# Side-chain edits in a minibinder against a Bacillus NAD(P)-binding domain-containing protein

Target sequence: MKAALIIGADEFLGLSLCELMMDEGTYVDVILAEPEDKTRQLYLEERLMWLGRNDHFQKIDEIGEKTYDQICIQYGNGFLPEDRTEPLYWIIYSEDREAWEKSCQRESARAIILPPLYGPWREPKENSENRFFLDDAAVQLKNKLESDGIKDEDPVITLHIEEKTEKSEAEEKIQEWKRQFSSIFDKF

Starting binder sequence: GVPFEALKFVYDIFSKINTEEELKRTMLPVMIVLVEKFEFSKEDRAFLFELKYSIYLQHVNGKPVGPYDVKLDEENEEFYIKELKR

Modelled complex:
């Protein structure tokens, strides 16, 4: 089977998508995001080191001669590769939509615009009422990338997310993660 | 390099972890605490990741299994860390 490339994969949705693809047997190459924030750098590095133990995972610095079944590009972190014939998908956080629209002029690229998200690896906001949990978003994104629906005549879509994780359950997962930091910090 | 104080903090924590689930939960928080107090290169942070894993494996197996063999000389406040081949 299947090989995918994720250009500009970040610590939040990018590597979560990567994990889900690999769970289904896809070989995934990533060119990593380079966040400026120190905490995000640590999150990314930690996720990378665990992912690197999976033989379906490969971090690359440059695109080689390998071909892929699809190429995903995280806007803001990645770049549009030249001279590729694979299906190309921009993955765009809601807060980046306007910037992407002003800068993007590619006719052959498809775009998937995400609604506002929350979850671990980024601080959840207390008023998360118009936001979707990371895990649900990653599943729906993966499903959309696997379906024939993206190949329609509408190259720009907004991802619809089925909320399978109750908000109280999501908050509980985030609070449990935060409590571990507090415990470790007290020991130092 | 990585200061002794940082190595000792890592050693004291990871030599007492008994499950892989606990290991995975503890890796990142320890690193976050350490970078608040020390400056590490990317290379140092990668080394610390492997060290945390090595110490855990050494503890649960009762012997060094890699990637590092880690020995603490408490009297001289020194770690002897040797890369192992599998």
């Amino acid at each position: 089977m299947k090989a995918a490339l994720i250009i500009g994969a970040d610590e939040f949705l990018g590597l979560s998508l990567c994990e889900l693809m690999m769970d289904e047997g896809t070989y995934v190459d990533v060119i990593l995001a380079e966040p400026e924030d120190k905490t995000r750098q640590l999150y990314l590095e930690e996720r990378l080191m665990w992912l690197g133990r999976n033989d379906h995972f490969q971090k690359i610095d440059e695109i080689g001669e390998k071909t892929y079944d699809q190429i995903c590009i995280q806007y803001g972190n990645g770049f549009l590769p030249e001279d590729r014939t694979e299906p190309l998908y921009w993955i765009i956080y809601s807060e980046d939509r306007e910037a992407w629209e002003k800068s993007c002029q590619r006719e052959s690229a498809r775009a998937i615009i995400l609604p506002p998200l929350y979850g671990p690896w980024r601080e959840p906001k207390e008023n998360s009422e118009n936001r979707f949990f990371l895990d649900d978003a990653a599943v729906q994104l993966k499903n959309k990338l696997e379906s024939d629906g993206i190949k329609d005549e509408d190259p720009v879509i907004t991802l619809h997310i089925e909320e399978k994780t109750e908000k109280s359950e999501a908050e509980e997962k985030i609070q449990e993660w935060k409590r571990q930091f507090s415990s470790i910090f007290d020991k130092f | 390099g990585v200061p002794f104080e940082a190595l000792k903090f890592v050693y004291d924590i990871f030599s007492k972890i008994n499950t892989e689930e606990e290991l995975k939960r503890t890796m990142l928080p320890v690193m976050i605490v350490l970078v608040e107090k020390f400056e590490f290169s990317k290379e140092d942070r990668a080394f610390l990741f492997e060290l945390k894993y090595s110490i855990y494996l050494q503890h649960v197996n009762g012997k060094p299994v890699g990637p590092y063999d880690v020995k603490l000389d408490e009297e001289n406040e020194e770690f002897y860390i040797k890369e192992l081949k599998r």

The target was an NAD(P)-binding domain-containing protein from Bacillus, and the binder was an 86-residue minibinder. Every complex described here was modeled, and every binding outcome was a prediction, not a measurement.

The site had two main parts. One target helix presented the nonpolar surfaces of Leu42, Tyr43, Met49 and Trp50 among the charges of Glu45, Glu46 and Arg53. The target's C-terminal stretch added the hydrophobic Phe181, Ile184, Phe185 and Phe188. In the starting design, binder helix 2 spanned both parts, while helix 3 lay against the first and formed salt bridges from binder Arg45 to target Glu45 and from binder Glu50 to target Arg53.

Each mutant was made from, and compared with, the best design so far, called the incumbent. All edits were in the binder.

## Lys24 to Arg and Lys37 to Arg

Changing Lys24 to Arg and Lys37 to Arg, both in helix 2, was predicted to be beneficial, and the mutant became the incumbent. The positions kept their respective target partners, Trp50 and Phe188. A flat guanidinium group can lie well against an aromatic ring, which may explain the gain, although neither edit was tested alone. Elsewhere, binder Thr26 gained a hydrogen bond to target Gln180 as binder Arg25 lost contact with it.

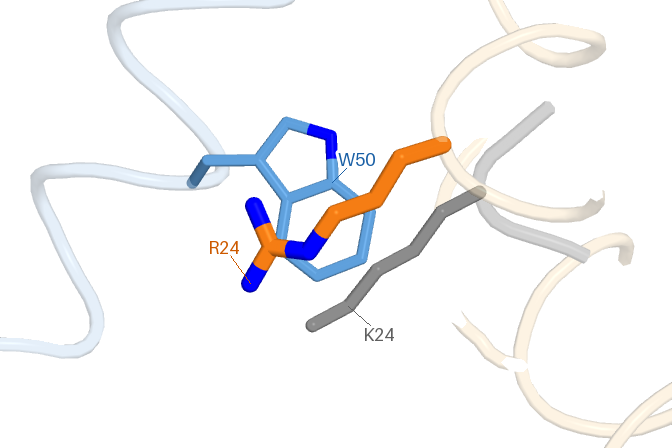
Lys24 to Arg beside target Trp50, with the old side chain in gray, the new one in orange and the target in blue. Dashes in these pictures mark polar contacts in a single prediction; only those that persist from model to model count as bonds in the text.

## Arg37 to Met

The edit of Arg37 to Met was predicted to be neutral, so arginine stayed. Methionine rested against target Phe188 as arginine had, though the hydrogen bond from binder Thr26 disappeared. A long nonpolar chain apparently served here about as well as a charged one.

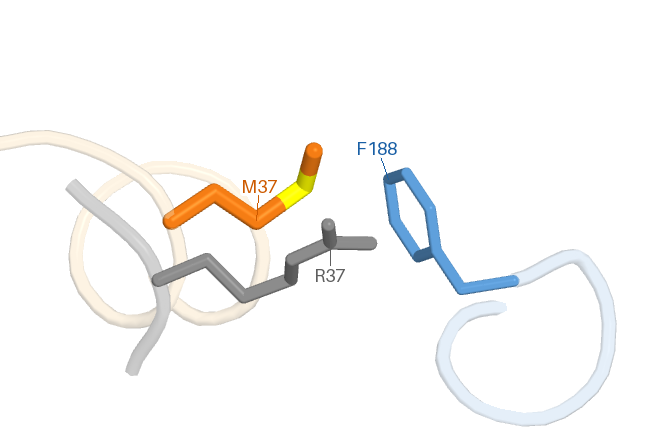
Arg37 to Met, shown with target Phe188.

## Leu23 to Ala and Leu34 to Phe

Together, Leu23 to Ala and Leu34 to Phe in helix 2 were computed to be strongly unfavorable, and both were discarded. Alanine still touched target Trp50, but had less surface to offer its ring. Phenylalanine failed to keep leucine's contact with target Phe188, and binder Ile32 came away from target Thr39 and Phe181. Poorer hydrophobic packing was a plausible cause, but could not be assigned to either edit.

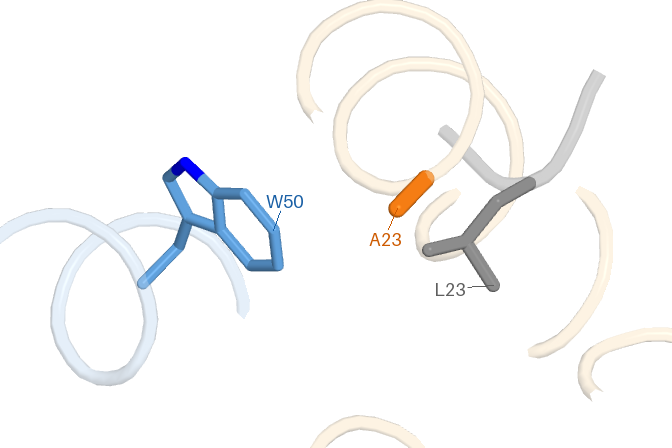
Leu23 to Ala, shown with target Trp50.

## Leu28 to Arg

The single edit of Leu28 to Arg was predicted to be highly deleterious and was rejected. From the middle of helix 2, leucine had nestled against target Leu42 and Tyr43. The mutant could not be placed reliably on the target, so its contacts were unknown. The likely difficulty was the cost of burying a charge in a hydrophobic patch.

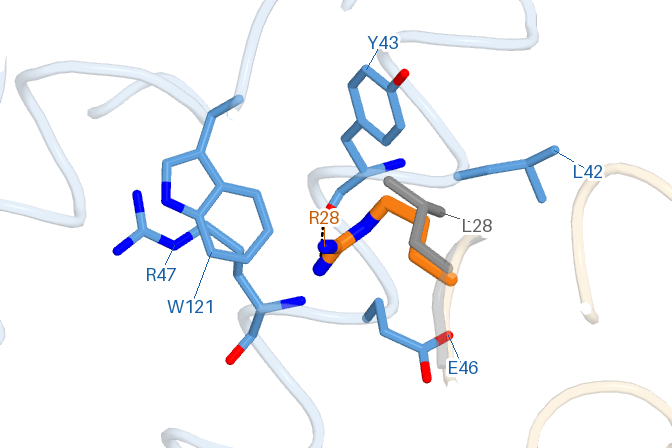
Leu28 to Arg among target Leu42, Tyr43, Glu46, Arg47 and Trp121.

## Lys52 to Met

In helix 3, Lys52 to Met was computed to be favorable and was carried forward. Lysine had formed a salt bridge with target Glu46, whereas methionine made no lasting contact with the target. New packing appeared elsewhere, with binder Met27 meeting target Met49 and binder Met31 and Arg45 meeting target Leu42, while some other contacts lapsed. The ion pair may have contributed less than this rearranged packing, since charged groups must shed water to pair.

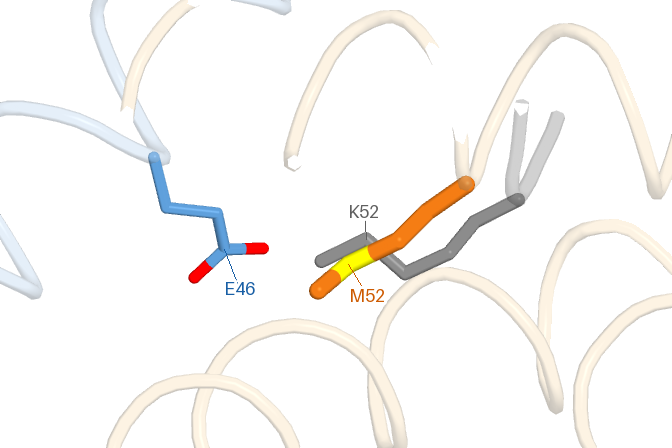
Lys52 to Met, shown with target Glu46.

## Arg45 to Lys

Changing Arg45 to Lys in helix 3 was predicted to be strongly deleterious, and the incumbent stood. Lysine preserved both the salt bridge to target Glu45 and the packing against target Leu42, and it avoided arginine's close approach to the like charge of target Lys38. Binder Ile32 did lose contact with target Trp121, but the contacts did not explain so large a penalty.

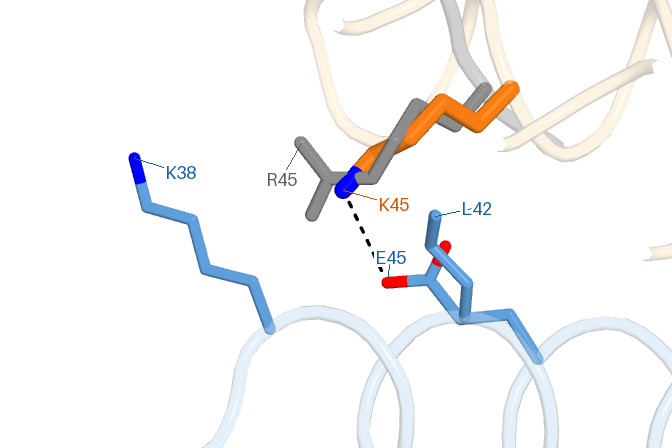
Arg45 to Lys, shown with target Lys38, Leu42 and Glu45.

## Met27 to Arg

The mutant carrying Met27 to Arg was computed to be very unfavorable and was dropped. This helix 2 methionine had lain across target Glu46, Met49 and Trp50. With arginine, no dependable binding arrangement emerged. Although the nearby glutamate offered an opposite charge, the position seemed to call for a flexible, nonpolar chain.

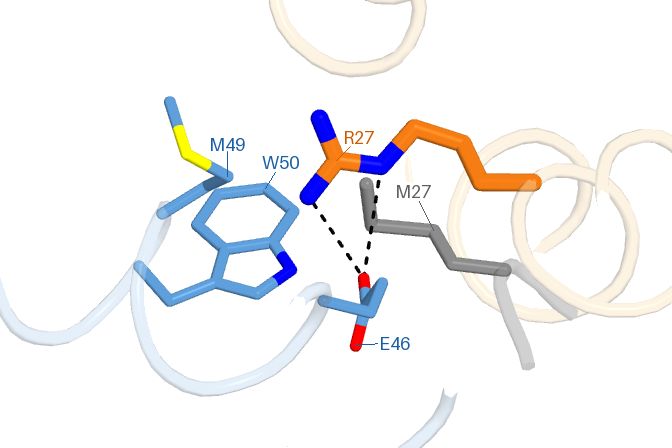
Met27 to Arg, shown with target Glu46, Met49 and Trp50.

## Lys42 to Tyr and Pro67 to Ser

Pairing Lys42 to Tyr in helix 3 with Pro67 to Ser in a loop was predicted to be neutral, and neither was kept. Lysine had only grazed target Gln41 and Glu45, while tyrosine settled against Glu45. Serine, like proline, merely brushed target Arg53. Both positions appeared peripheral, and any gain from tyrosine may have been offset as binder Phe49 lost contact with target Met49.

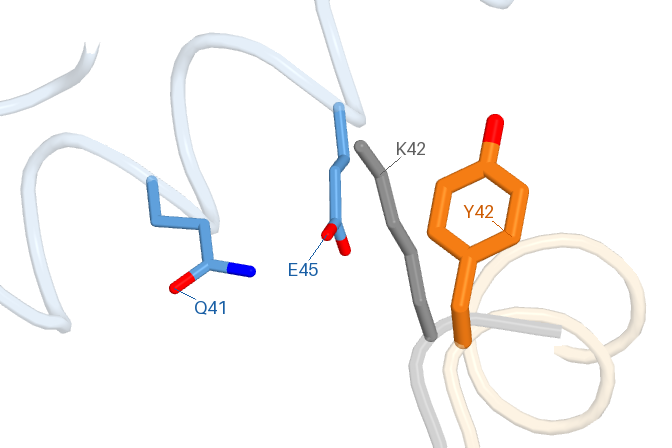
Lys42 to Tyr, shown with target Gln41 and Glu45.

## Thr26 to Asn and Tyr53 to Asp

The combination of Thr26 to Asn and Tyr53 to Asp was predicted to be neutral, leaving the incumbent in place. In helix 2, asparagine gave up threonine's hydrogen bond to target Gln180 and its packing against target Ile184. In helix 3, tyrosine had covered target Met49, Trp50 and Arg53; aspartate kept the Met49 contact and formed a salt bridge with Arg53. That new charge pair may have balanced the losses.

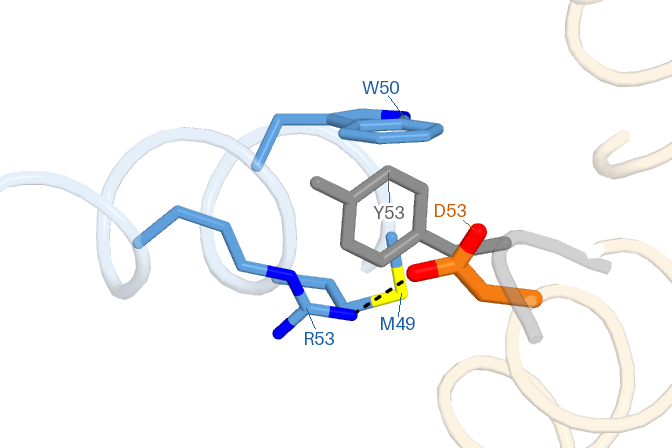
Tyr53 to Asp, shown with target Met49, Trp50 and Arg53.

## Glu22 to Gln and Met27 to Tyr

Two helix 2 edits, Glu22 to Gln and Met27 to Tyr, were jointly computed to be highly unfavorable and were not retained. Glutamine formed a hydrogen bond to target Gln180, which glutamate had scarcely reached. Tyrosine kept methionine's target partners, Glu46, Met49 and Trp50. However, binder Tyr53 parted from target Met49 and binder Ile32 from target Trp121, suggesting that the surrounding fit had suffered.

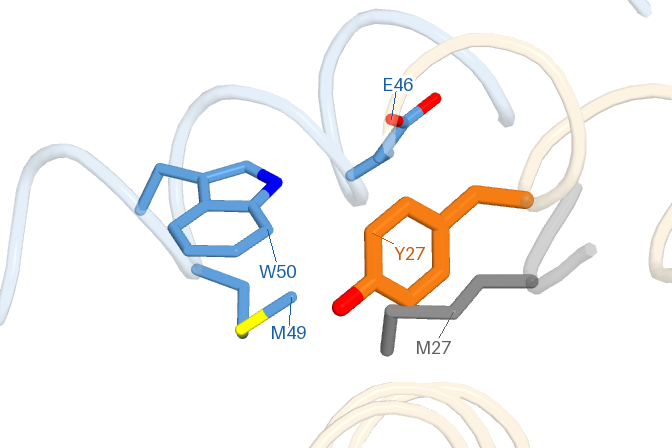
Met27 to Tyr in the double mutant, shown with target Glu46, Met49 and Trp50.

## Ile32 to Gln and Phe49 to Ser

Changing Ile32 to Gln in helix 2 and Phe49 to Ser in helix 3 was predicted to be severely deleterious, and the mutant was set aside. Isoleucine had rested against target Trp121 and Phe181, while glutamine met Leu42 instead. Phenylalanine had spanned target Glu45, Glu46 and Met49, of which serine only skimmed the last. Both edits replaced hydrophobic surface with polar groups, a likely source of the penalty, though their shares could not be separated.

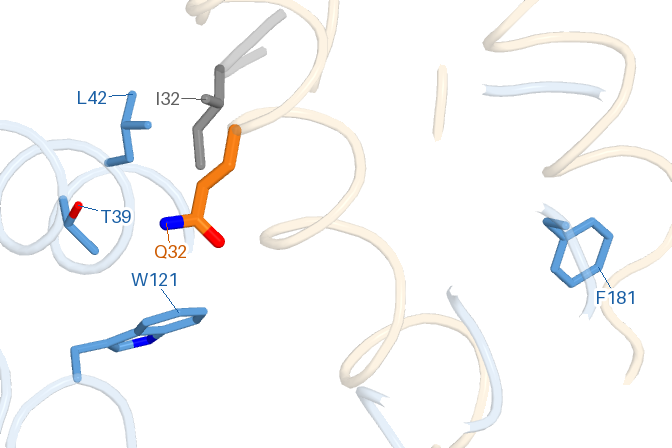
Ile32 to Gln, shown with target Thr39, Leu42, Trp121 and Phe181.

## Met27 to Tyr

On its own, Met27 to Tyr was predicted to be deleterious, so methionine remained. The ring again met target Glu46, Met49 and Trp50, and binder Tyr53 again lost target Met49. A rigid ring probably fitted less well where methionine could bend between its neighbors. The penalty was smaller than when Glu22 to Gln accompanied it, implying that the glutamine had added to the harm there despite its hydrogen bond.

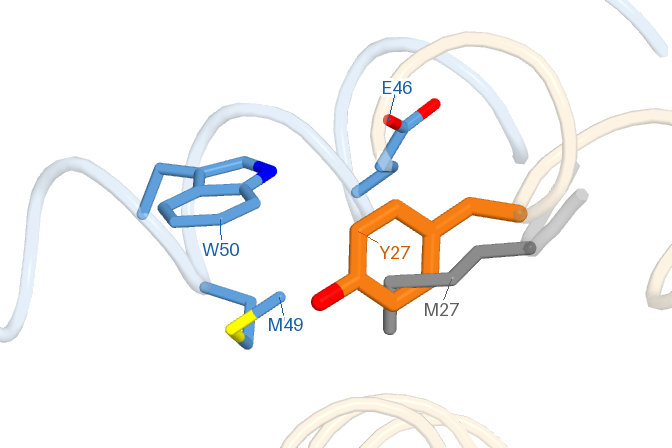
Met27 to Tyr alone, shown with target Glu46, Met49 and Trp50.

## Phe9 to Leu and Ile32 to Tyr

Phe9 to Leu in helix 1, combined with Ile32 to Tyr, was predicted to be neutral, and neither edit was adopted. Leucine lost phenylalanine's contacts with target Ile184, Lys187 and Phe188. Tyrosine exchanged isoleucine's target partners, Trp121 and Phe181, for Ile184 and Phe185. Its ring thus stayed on hydrophobic surface and may have made up for the packing lost at position 9.

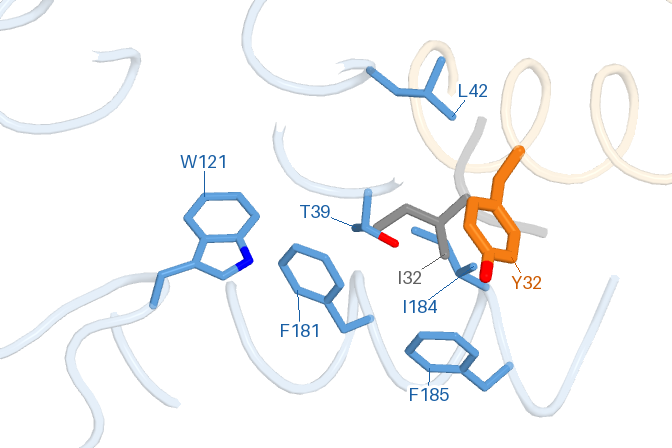
Ile32 to Tyr, shown with target Thr39, Leu42, Trp121, Phe181, Ile184 and Phe185.

## Arg45 to Tyr and Phe49 to Tyr

In helix 3, Arg45 to Tyr and Phe49 to Tyr were together predicted to be neutral, so the incumbent was unchanged. Binder Tyr45 lacked the salt bridge to target Glu45, but lay against that residue and Leu42, and it replaced the like-charge approach to target Lys38 with a hydrogen bond. Binder Tyr49 kept phenylalanine's contacts and added a hydrogen bond to the backbone of target Leu42. The salt bridge therefore seemed dispensable in this pairing. Given the lysine result, a flat group may have mattered more than charge at position 45.

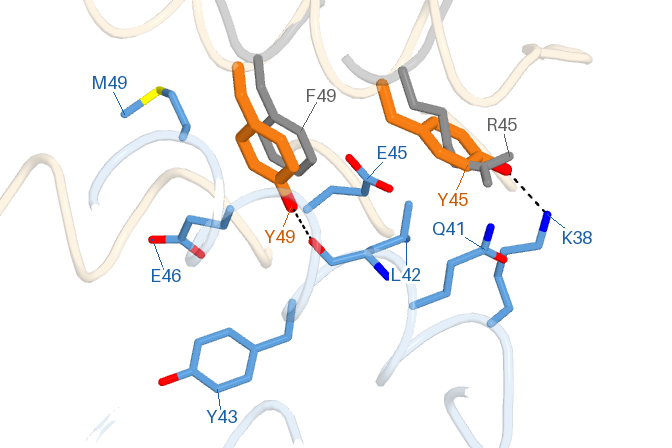
Arg45 to Tyr and Phe49 to Tyr, shown with target Lys38, Gln41, Leu42, Tyr43, Glu45, Glu46 and Met49.

## Met31 to Trp and Glu50 to Val

The mutant with Met31 to Trp in helix 2 and Glu50 to Val in helix 3 was computed to be strongly unfavorable and was rejected. Methionine had touched target Leu42, while glutamate had lain against target Met49 and paired with Arg53. The modeled complex was too uncertain to reveal new contacts. Tryptophan may have crowded the interface, or valine may have removed a salt bridge without replacing it.

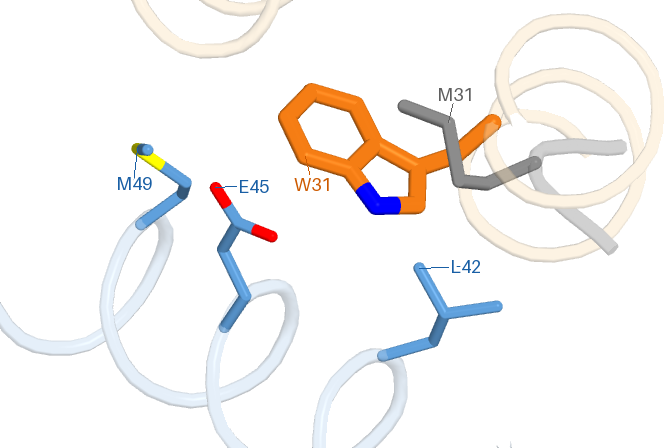
Met31 to Trp, shown with target Leu42, Glu45 and Met49.

## Leu34 to Met and Glu50 to Trp

Changing Leu34 to Met and Glu50 to Trp was predicted to be beneficial, and both edits were kept. Tryptophan gave up the salt bridge but spread across target Met49, Gly52 and Arg53. Methionine lost leucine's contact with target Phe188. The binder also shifted, its Leu28 reaching target Gln180 and Phe181 as its Phe9 left the target's C-terminal stretch. Broad packing by the indole, perhaps with a cation–π attraction to Arg53, could explain the gain, but neither edit was isolated.

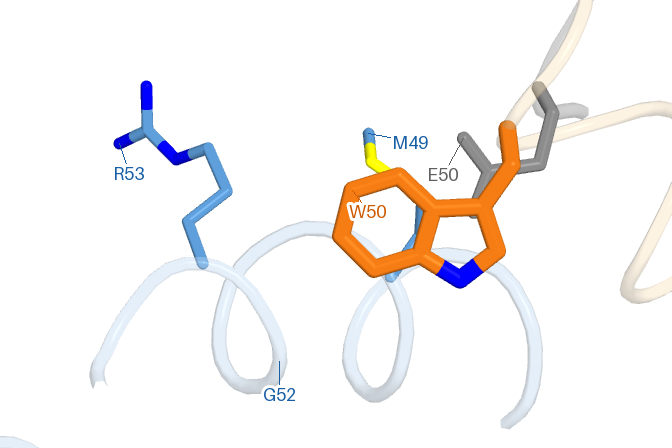
Glu50 to Trp, shown with target Met49, Gly52 and Arg53.

## The final design

The last mutant was the best overall: GVPFEALKFVYDIFSKINTEEELRRTMLPVMIVMVERFEFSKEDRAFLFWLMYSIYLQHVNGKPVGPYDVKLDEENEEFYIKELKR

It carried Lys24 to Arg, Leu34 to Met, Lys37 to Arg, Glu50 to Trp and Lys52 to Met. It was computed to be far more favorable than the starting design, and its interface was modeled with confidence.

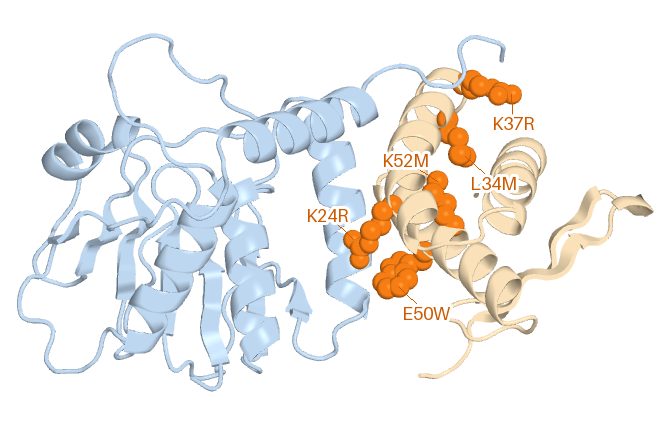
The final complex, with the target in pale blue, the binder in pale orange and the side chains that differ from the start as orange spheres.

## What the target wanted from a binder

The predictions favored a nonpolar face on binder helix 2, with flexible Met27 across target Met49 and Trp50, Leu28 against target Leu42 and Tyr43, and, on evidence from paired edits, Leu23, Met31 and a largely hydrophobic residue at 32. On helix 3, they favored arginine at 45 and an aromatic ring at 49, though tyrosines at both were tolerated. They preferred methionine to lysine at 52 and, alongside Met34, tryptophan at 50 against target Met49 and Arg53.

The changes to avoid, by these predictions, were arginine at binder positions 27 or 28, tyrosine at 27 and lysine at 45. Paired edits also cautioned against alanine at 23, tryptophan at 31, and glutamine at 32 with serine at 49. Overall, the predictions favored well-fitted nonpolar and aromatic packing over the preservation of individual salt bridges.